Side-chain swaps in a nanobody modelled against a PqqD family chaperone

The target is a PqqD family chaperone of lasso peptide biosynthesis from Actinomycetes, possibly a single domain of the full protein. Its binding site joins the edge of a β-strand to neighboring helices, with hydrophobic residues between them and acidic ones along one side.

Target sequence: MPFTLAGHITWTRTEYGMVLLDEAKGAYWNLNPTGVTVLQVLLDSGDLDAAAAALVQEHAVDVGTARADADELLSALRSAGLVLERG

Starting nanobody, numbered sequentially along the chain: QVQLVESGGGLVQAGGSLRLSCAASGSIFRYWSMGWYRQAPGKQRELVATISTGGSTDYADSVKGRFTISRDNAKNTVYLQMNSLKPEDTAVYYCRHINKMLEPLDNYWGQGTQVTVSS

Predicted complex (target, then binder):
């Protein structure tokens, strides 16, 4: 199932990535450019393997490392309440 | 927010050992990599050690071979075993959730735990 930003989250692009605002909690988060790539792929497809492939292409790292990094970012995003899994 | 409470600091002679603990409240501990940082008076806060969700570790060059980070997900606790302590290790030590790509902008830090190494 695809992922979505939680309804109270807004964002803006910056020179160094993206800032996410949790309007319910008044909390700000910084997502670096690599994180933006992973987030966009996850929001588009919900596919961690696709996110890992994007990381491999962007950074020339092995696929195992890329998959672990993407998984850790998704877990952090969900734990922080920034991203929800649809149904 | 998740609360992190550091403990285990104290006064120790050079060459001695201390074990720091960082207890997390809440069920989200297992989803985060964890790190120990330290800050000596008048200096910038520096990363000392990290441990991933899968248990992979990394260390600052200044502490390699002397410090060991570990985690116990059942107890929501991360530890820092510090051996062969030097006066240069004197600092307030802090633990945090970490992620390579995502960080809070408010950059809140707890009280930490003081480690003082006498010569």
């Amino acid at each position: 199932m695809p992922f979505t930003l939680a309804g109270h989250i807004t964002w803006t692009r910056t020179e160094y990535g993206m800032v996410l605002l949790d309007e319910a909690k008044g909390a700000y988060w910084n997502l670096n450019p690599t994180g933006v790539t992973v987030l966009q792929v996850l929001l588009d497809s919900g596919d961690l393997d696709a996110a890992a492939a994007a990381l491999v292409q962007e950074h020339a790292v092995d696929v195992g490392t890329a998959r672990a990094d993407a998984d850790e970012l998704l877990s952090a995003l969900r734990s922080a309440g920034l991203v929800l899994e649809r149904g | 927010q998740v609360q992190l409470v550091e403990s285990g600091g104290g006064l120790v002679q050079a060459g001695g050992s201390l074990r720091l603990s960082c207890a997390a409240s809440g069920s989200i501990f297992r989803y985060w990599s964890m790190g120990w940082y330290r800050q000596a008076p008048g200096k910038q806060r520096e990363l000392v050690a990290t441990i991933s969700t899968g248990g992979s570790t990394d260390y600052a060059d200044s502490v390699k071979g002397r410090f060991t980070i570990s985690r116990d997900n059942a107890k929501n606790t991360v530890y820092l075993q510090m051996n062969s302590l030097k006066p240069e290790d004197t600092a307030v030590y802090y633990c945090r959730h970490i992620n390579k790509m995502l960080e809070p902008l408010d950059n809140y830090w707890g009280q930490g735990t003081q480690v003082t190494v006498s010569s």

All structures and effects below are computed, and none has been confirmed by experiment. In the starting model, the binder's CDR3 runs along the target segment from Tyr28 to Asn32, pairing backbone to backbone, while CDR1 and CDR2 meet the target helix that bears Glu72, Ser75 and Ser79. Each mutant is made from, and compared with, the best design so far, called the parent sequence.

The mutant p.Thr53Lys/p.Leu102Ile/p.Pro104Met/p.Asp106Asn is favored by the calculation. In CDR2, Thr53 hydrogen-bonds to target Glu72; Lys53 holds that residue through its backbone and adds a salt bridge to Asp71 and a hydrogen bond to Ser75, a good match for an acidic helix. In CDR3, Ile102 stays against target Trp29 and Leu31 but trades Ala76, Leu77 and Leu82 for Leu73. Met104 rests on target Trp29 as the proline does. Asp106 only grazes the target, whereas Asn106, whose amide can donate hydrogen bonds, engages the backbone of Gly26 and Tyr28. The credit cannot be divided, and all four swaps enter the parent sequence.

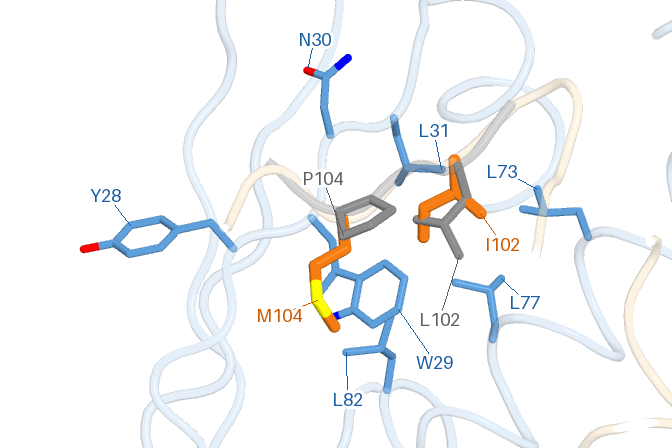
The p.Leu102Ile and p.Pro104Met swaps near target Trp29, Leu31 and Leu73, with old side chains gray, new ones orange and target residues blue. Each close-up shows one of several predicted models, with close polar atoms joined by dashes; the description keeps to bonds found in a majority of the models.

With p.Ser33Gly/p.Met101Phe, predicted affinity increases greatly. Phe101 keeps the methionine's backbone pairing with target Asn32 and its packing against Thr34, Gly35, Asp69 and Leu73, giving up Val38 but adding contact with Leu55 and Asn32. A broad, rigid ring plausibly fills this hollow between helices better than a flexible chain. In CDR1, Gly33 lacks the serine hydroxyl but still hydrogen-bonds to target Glu72 through its backbone. Either swap could drive the gain, and both are carried forward.

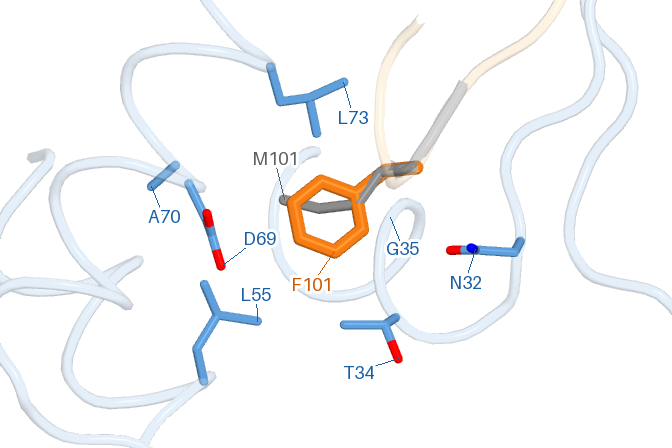
The p.Met101Phe swap among target Asn32, Thr34, Gly35, Leu55, Asp69 and Leu73.

The calculation strongly disfavors p.Tyr31Leu/p.Ile98Leu/p.Phe101Thr/p.Asn106Asp. It yields no reliable pose, so only the parent's contacts can guide an explanation. Small, polar Thr101 is unlikely to cover the surface that the phenylalanine does, and Asp106 cannot donate hydrogen bonds as the asparagine can. The binder also loses the Tyr31 ring that lies on target Ser75 and Ser79, while Ile98 has little contact to lose.

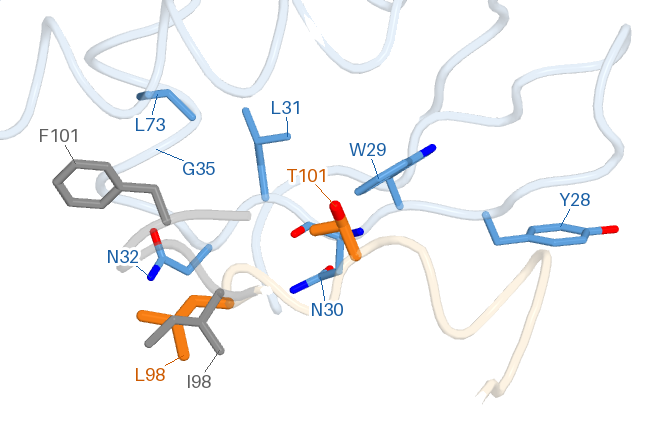
The p.Phe101Thr and p.Ile98Leu swaps, superposed on the parent's pose, with target Trp29, Leu31, Asn32 and Leu73.

A large predicted loss follows from p.Ser52Asn/p.Lys53Tyr/p.Phe101Lys/p.Asn106Tyr, and the binder's placement becomes uncertain. Tyr53 cannot form the salt bridge to target Asp71, Lys101 brings charge to a largely nonpolar site, and Tyr106 lacks the amide that suits the target backbone. Any of these could contribute; binder Ser52 only brushes the target in the parent.

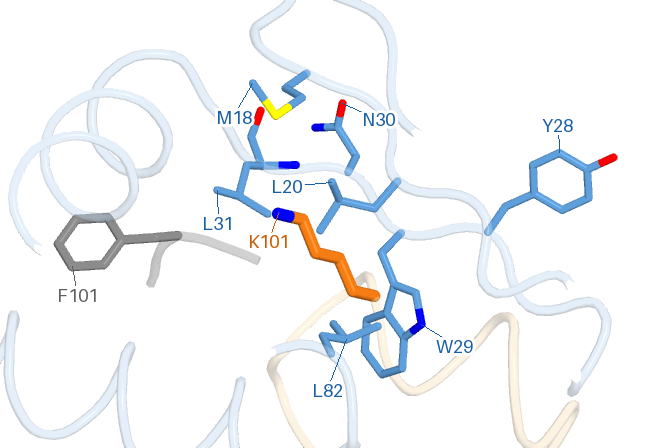
The p.Phe101Lys swap, overlaid on the parent's pose, with target Leu20, Tyr28, Trp29 and Leu31.

The combination p.Ile28Leu/p.Ser52Lys/p.Ile98Tyr/p.Leu105Phe is predicted to diminish binding sharply. Leu28 still touches target Ser79, Tyr98 remains marginal, and Lys52 even gains a salt bridge to target Asp69. Phe105, however, loses the leucine's backbone pairing with target Tyr28 and its contact with Trp29. Binder Tyr31 also leaves target Ser75, and binder Asn99 loses its hydrogen bond to the Glu72 backbone. The new ion pair evidently does not make up for these changes.

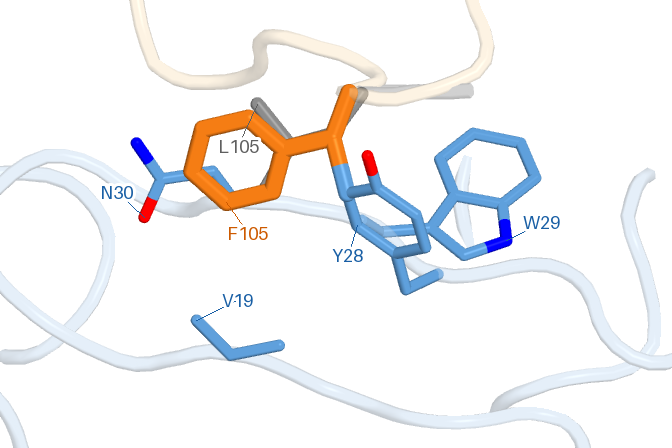
The p.Leu105Phe swap beside target Val19, Tyr28, Trp29 and Asn30.

For p.Ile102Met/p.Glu103Val, predicted affinity decreases steeply. Met102 keeps the isoleucine's partners and reaches target Ala76, Leu77 and Leu82 as well, and Val103 preserves the backbone pairing with target Asn30. Only the contact of binder Asn106 with target Ala27 disappears. The contacts do not explain so large a drop, which shows that touching more residues need not improve a design.

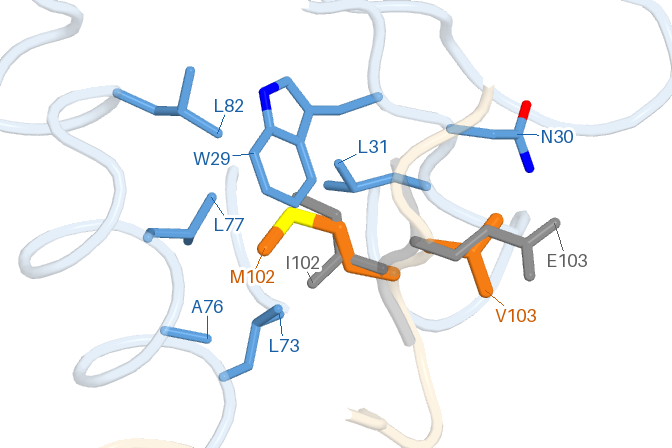
The p.Ile102Met and p.Glu103Val swaps with target Trp29, Asn30, Leu31, Leu73 and Leu77.

The mutant p.Lys53Thr/p.Met104Pro, which restores two starting residues, is predicted to be very harmful. Thr53 hydrogen-bonds to target Glu72 but loses the lysine's links to Asp71 and Ser75, and binder Gly33 lets go of Glu72. Pro104 still lies against target Trp29. The contacts point toward position 53, although proline's restriction of the CDR3 backbone may also matter.

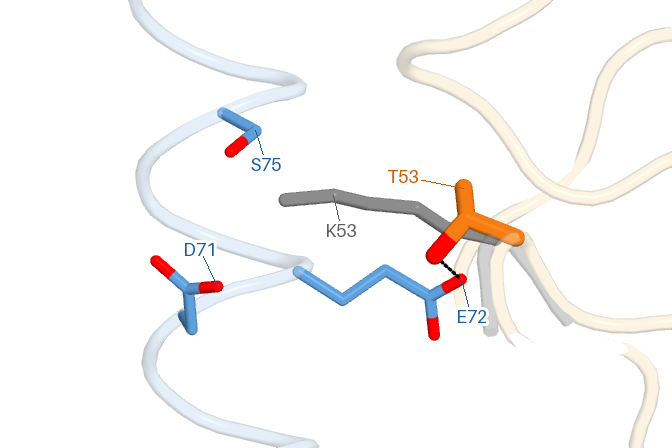
The p.Lys53Thr swap facing target Asp71, Glu72 and Ser75.

Introducing p.Ile28Leu/p.Tyr31Leu/p.Ser52Ala/p.Phe101Ile gives a large predicted loss, and the binder shifts on the target. Leu28, Leu31 and Ala52 make no lasting contact. Ile101 retains a backbone hydrogen bond to target Asn32 but packs against His59, away from the phenylalanine's partners. Binder Trp32 leaves target Trp29 and Ser79 for Glu72, and binder Ile102 moves to target Leu55. Removing the rings at 31 and 101 together may deprive the original pose of its anchors.

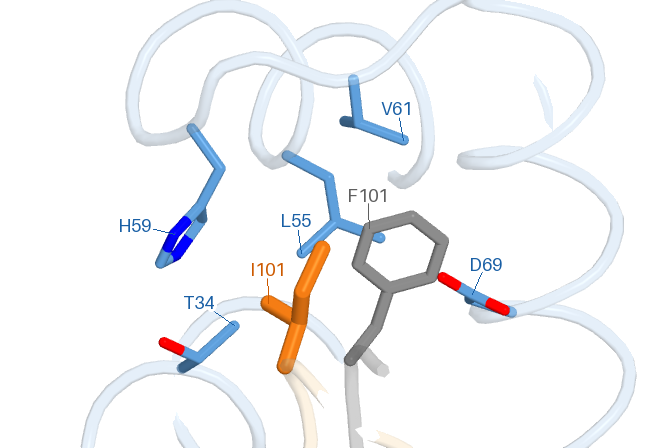
The p.Phe101Ile swap, with the parent binder laid onto the new pose, near target Thr34, Leu55, His59 and Asp69.

The pair p.Phe101Leu/p.Glu103Ile is heavily disfavored by the calculation, which settles on no dependable pose. Leucine is hydrophobic but has neither the reach of phenylalanine or methionine nor a flat ring, so greasiness alone may not suffice at 101. Ile103 also removes a charge and adds a branched side chain where the binder's backbone pairs with target Asn30, so the cause remains shared or unknown.

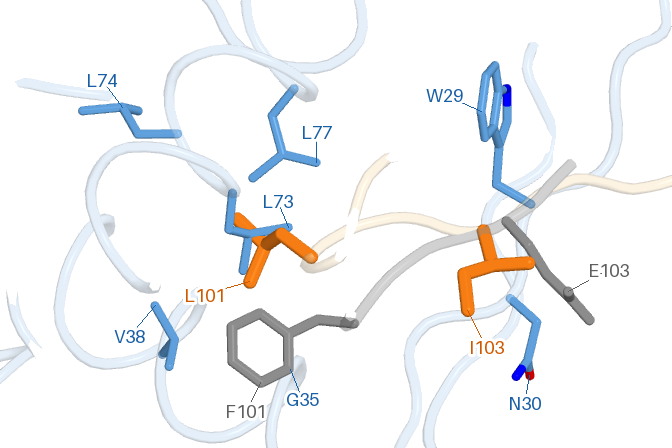
The p.Phe101Leu and p.Glu103Ile swaps, set onto the parent's pose, with target Trp29, Asn30, Gly35 and Leu73.

With p.Trp32Asn/p.Asn106Phe, predicted affinity falls markedly and no trustworthy complex emerges. In the parent, binder Trp32 spans strand and helix, packing against target Trp29 and Ala76 and hydrogen-bonding to Ser79. Asparagine is probably too small to do the same. The side chain of Phe106, meanwhile, offers no hydrogen bonds to the backbone of target Gly26 and Tyr28.

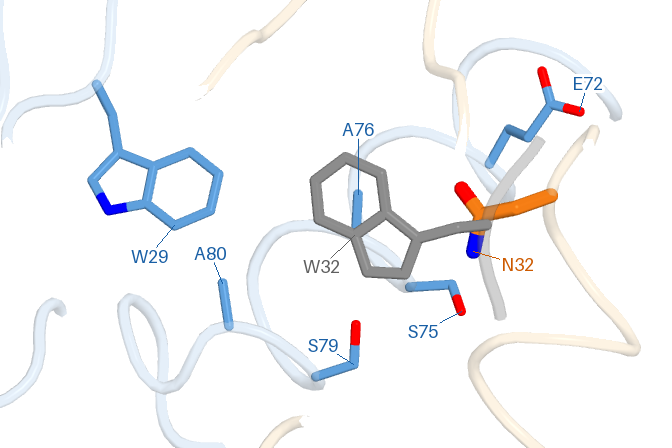
The p.Trp32Asn swap with target Trp29, Ser75, Ala76 and Ser79.

The mutant p.Tyr31Lys/p.Ser52His is predicted to be harmful. Lys31 keeps the tyrosine's contact with target Ser79 but not with Ser75, and His52, like the serine, scarcely meets target Glu72. Binder Asn106 also slips off target Ala27. A flat ring may cover this uncharged stretch of helix better than a slender, charged chain.

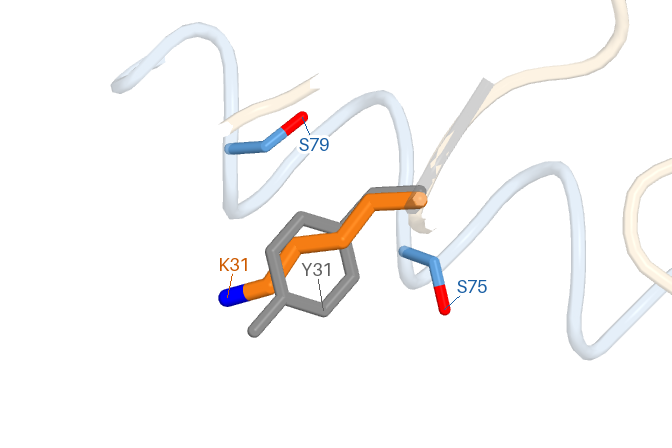
The p.Tyr31Lys swap beside target Ser75 and Ser79.

A predicted loss also results from p.Ser52Thr/p.Glu103Thr. Thr52 stays at the fringe of target Glu72, Thr103 maintains the backbone pairing with target Asn30, and binder Asn106 again loses target Ala27. These small differences offer no clear explanation. The glutamate may contribute through loop shape or overall charge, but its effect is not isolated.

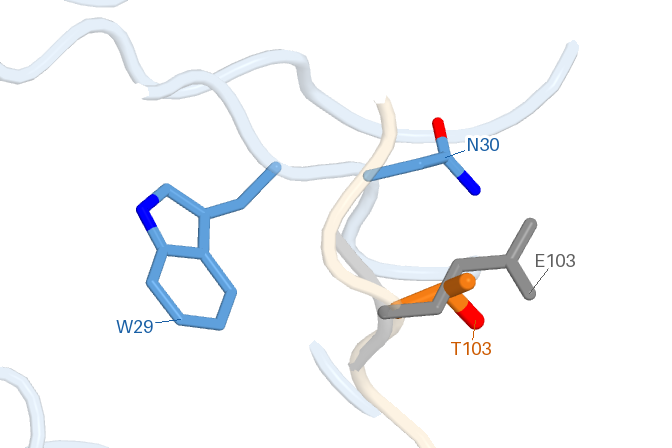
The p.Glu103Thr swap next to target Trp29 and Asn30.

The swaps p.Lys53Arg/p.Phe101Leu/p.Glu103Asn/p.Met104Tyr are together predicted to diminish binding severely, leaving the pose unresolved. Arg53 conserves the charge facing target Asp71, while Asn103 and Tyr104 alter the segment lying along target Trp29 and Asn30. As in the earlier Leu101 mutant, loss of the phenylalanine ring is a plausible cause, but Glu103 is replaced in both.

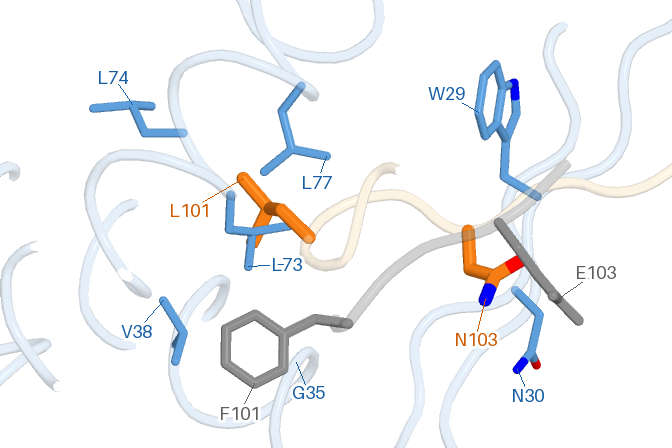
The p.Phe101Leu and p.Glu103Asn swaps, superposed on the parent's pose, with target Trp29, Asn30, Val38 and Leu73.

The single swap p.Asp58Asn is predicted to be harmless, with essentially no change either way. Neither residue at this CDR2 position makes a sustained contact with the target, so the charge appears to matter little. The parent sequence keeps Asp58.

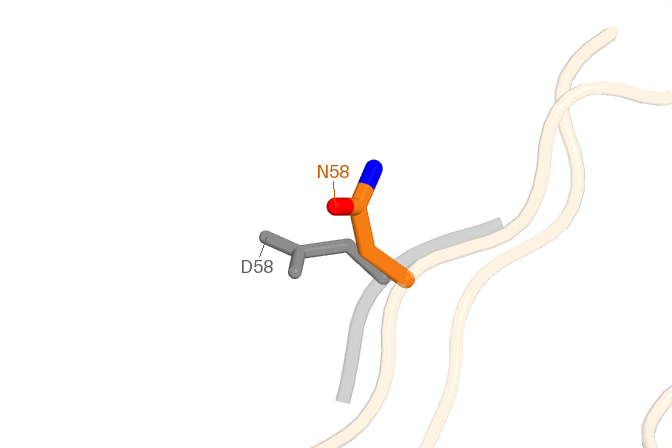
The p.Asp58Asn swap, with no target residue near enough to be drawn.

On its own, p.Leu105Phe produces a large predicted loss. Phe105 here keeps its backbone pairing and packing with target Tyr28 but loses Trp29 and Asn30, and neighboring binder Asn106 loses its hydrogen bonds to the backbone of target Gly26 and Tyr28. The ring seems too bulky to sit here without disturbing the strand pairing. This swap could by itself account for the loss in the earlier mutant that contains it.

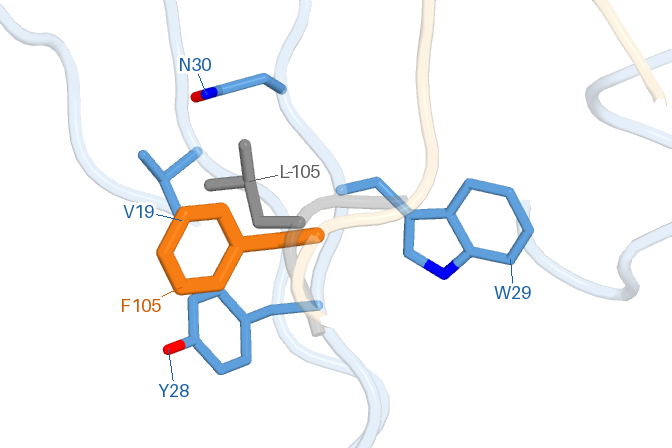
The p.Leu105Phe swap against target Val19, Tyr28, Trp29 and Asn30.

The swap p.Ile98Trp is predicted to boost binding. Like the isoleucine, Trp98 at the base of CDR3 has only a glancing contact with target Glu72. Farther along the loop, binder Met104 gains target Ala27 and binder Leu105 gives up target Trp29. Direct contacts do not explain the gain; the indole may instead support the loop's conformation. Trp98 joins the parent sequence.

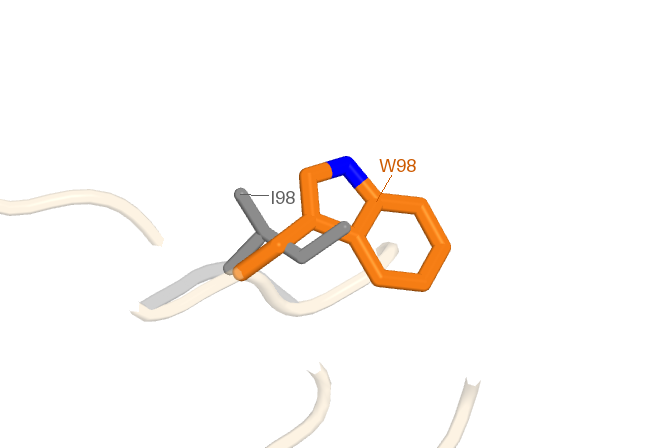
The p.Ile98Trp swap, with no target residue close enough to be shown.

The calculation strongly disfavors p.Gly33Ala/p.Lys100Thr and cannot place the binder with confidence. Thr100 forfeits the lysine's salt bridge to target Asp69 and probably its packing there. Ala33 adds a methyl group where the binder's backbone meets target Glu72. Because the starting design accommodates serine at 33, the lost lysine is the likelier cause, though the swaps are not separated.

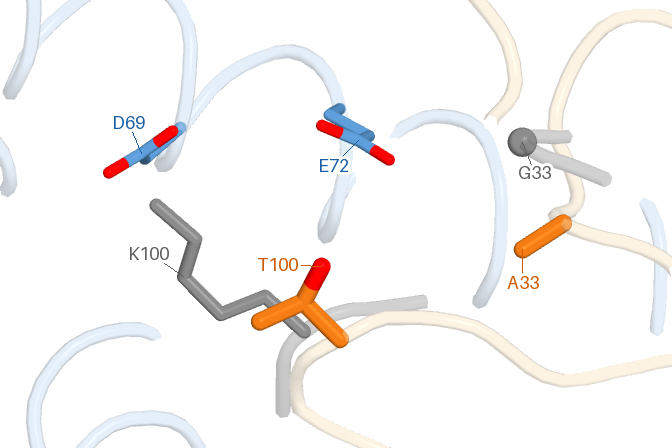
The p.Lys100Thr and p.Gly33Ala swaps with target Asp69 and Glu72.

For p.Ser52Arg/p.Leu105Ala, predicted affinity decreases. Arg52 forms salt bridges to target Asp69 and Glu72, which the serine cannot. Ala105 preserves the backbone pairing with target Tyr28 and touches Trp29 but loses Asn30. Binder Tyr31 comes off target Ser75, as it does in the Lys52 mutant, and binder Met104 comes off target Ala27. The smaller side chain at 105 may cost packing, or a long one at 52 may displace CDR1.

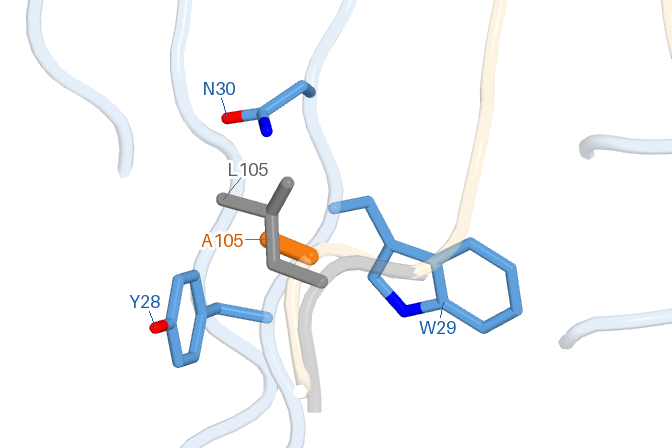
The p.Leu105Ala swap by target Tyr28, Trp29 and Asn30.

The mutant p.Tyr31Arg/p.Gly33Ser/p.Phe101Asn/p.Leu105Ile is predicted to be very harmful and has no credible pose. Asn101 puts a small polar amide in place of the ring that packs against target Leu55 and Leu73, probably the most disruptive change. Arg31 removes the ring lying on target Ser75 and Ser79, Ile105 changes the branching beside target Tyr28, and Ser33 restores the starting residue.

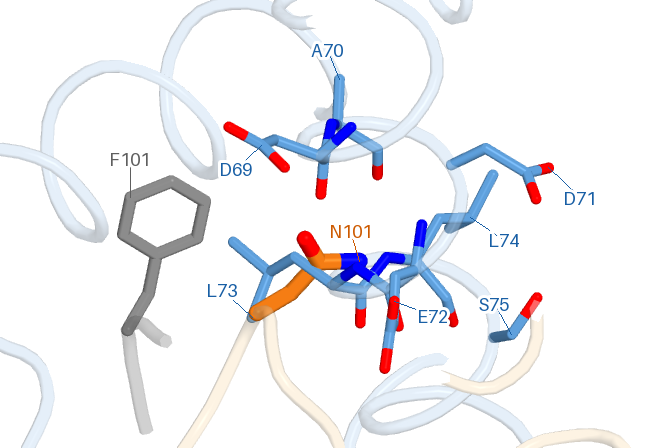
The p.Phe101Asn swap, overlaid on the parent's pose, with target Asp69, Glu72 and Leu73.

The best design overall carries p.Ser33Gly/p.Thr53Lys/p.Ile98Trp/p.Met101Phe/p.Leu102Ile/p.Pro104Met/p.Asp106Asn. It shows a large predicted gain over the starting nanobody, and its interface is modelled with confidence.

Final sequence: QVQLVESGGGLVQAGGSLRLSCAASGSIFRYWGMGWYRQAPGKQRELVATISKGGSTDYADSVKGRFTISRDNAKNTVYLQMNSLKPEDTAVYYCRHWNKFIEMLNNYWGQGTQVTVSS

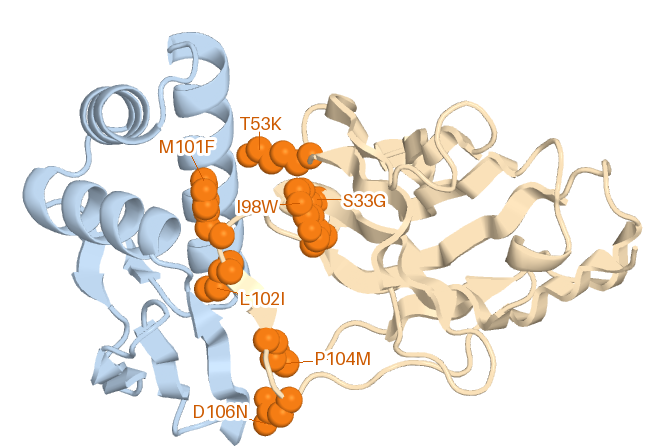
The whole final complex, with the target pale blue, the binder pale orange and side chains that differ from the start as orange spheres.

Against this target, the predictions favor a CDR3 whose backbone at positions 101, 103 and 105 pairs with target Asn32, Asn30 and Tyr28. Along that loop they favor an aromatic Phe101 between the helices, a hydrophobic Ile102 against target Trp29, Leu31 and Leu73, a medium-sized Leu105, and a hydrogen-bond donor, Asn106, facing the target backbone. Glu103 and Met104 are best retained, for reasons the contacts leave unclear, and Trp98 appears to help indirectly.

On the helical side, the predictions favor binder Lys53 and Lys100 opposite target Asp71 and Asp69, Gly33 beside target Glu72, and the aromatic Tyr31 and Trp32 over the stretch from target Ser75 to Ser79. They argue against phenylalanine at 105, against smaller or charged replacements for Phe101, and against losing either lysine. Extra salt bridges from position 52 bring no net predicted gain in the mutants that have them. Only the swaps at 58, 98 and 105 are examined singly, so the other preferences are inferred from combinations.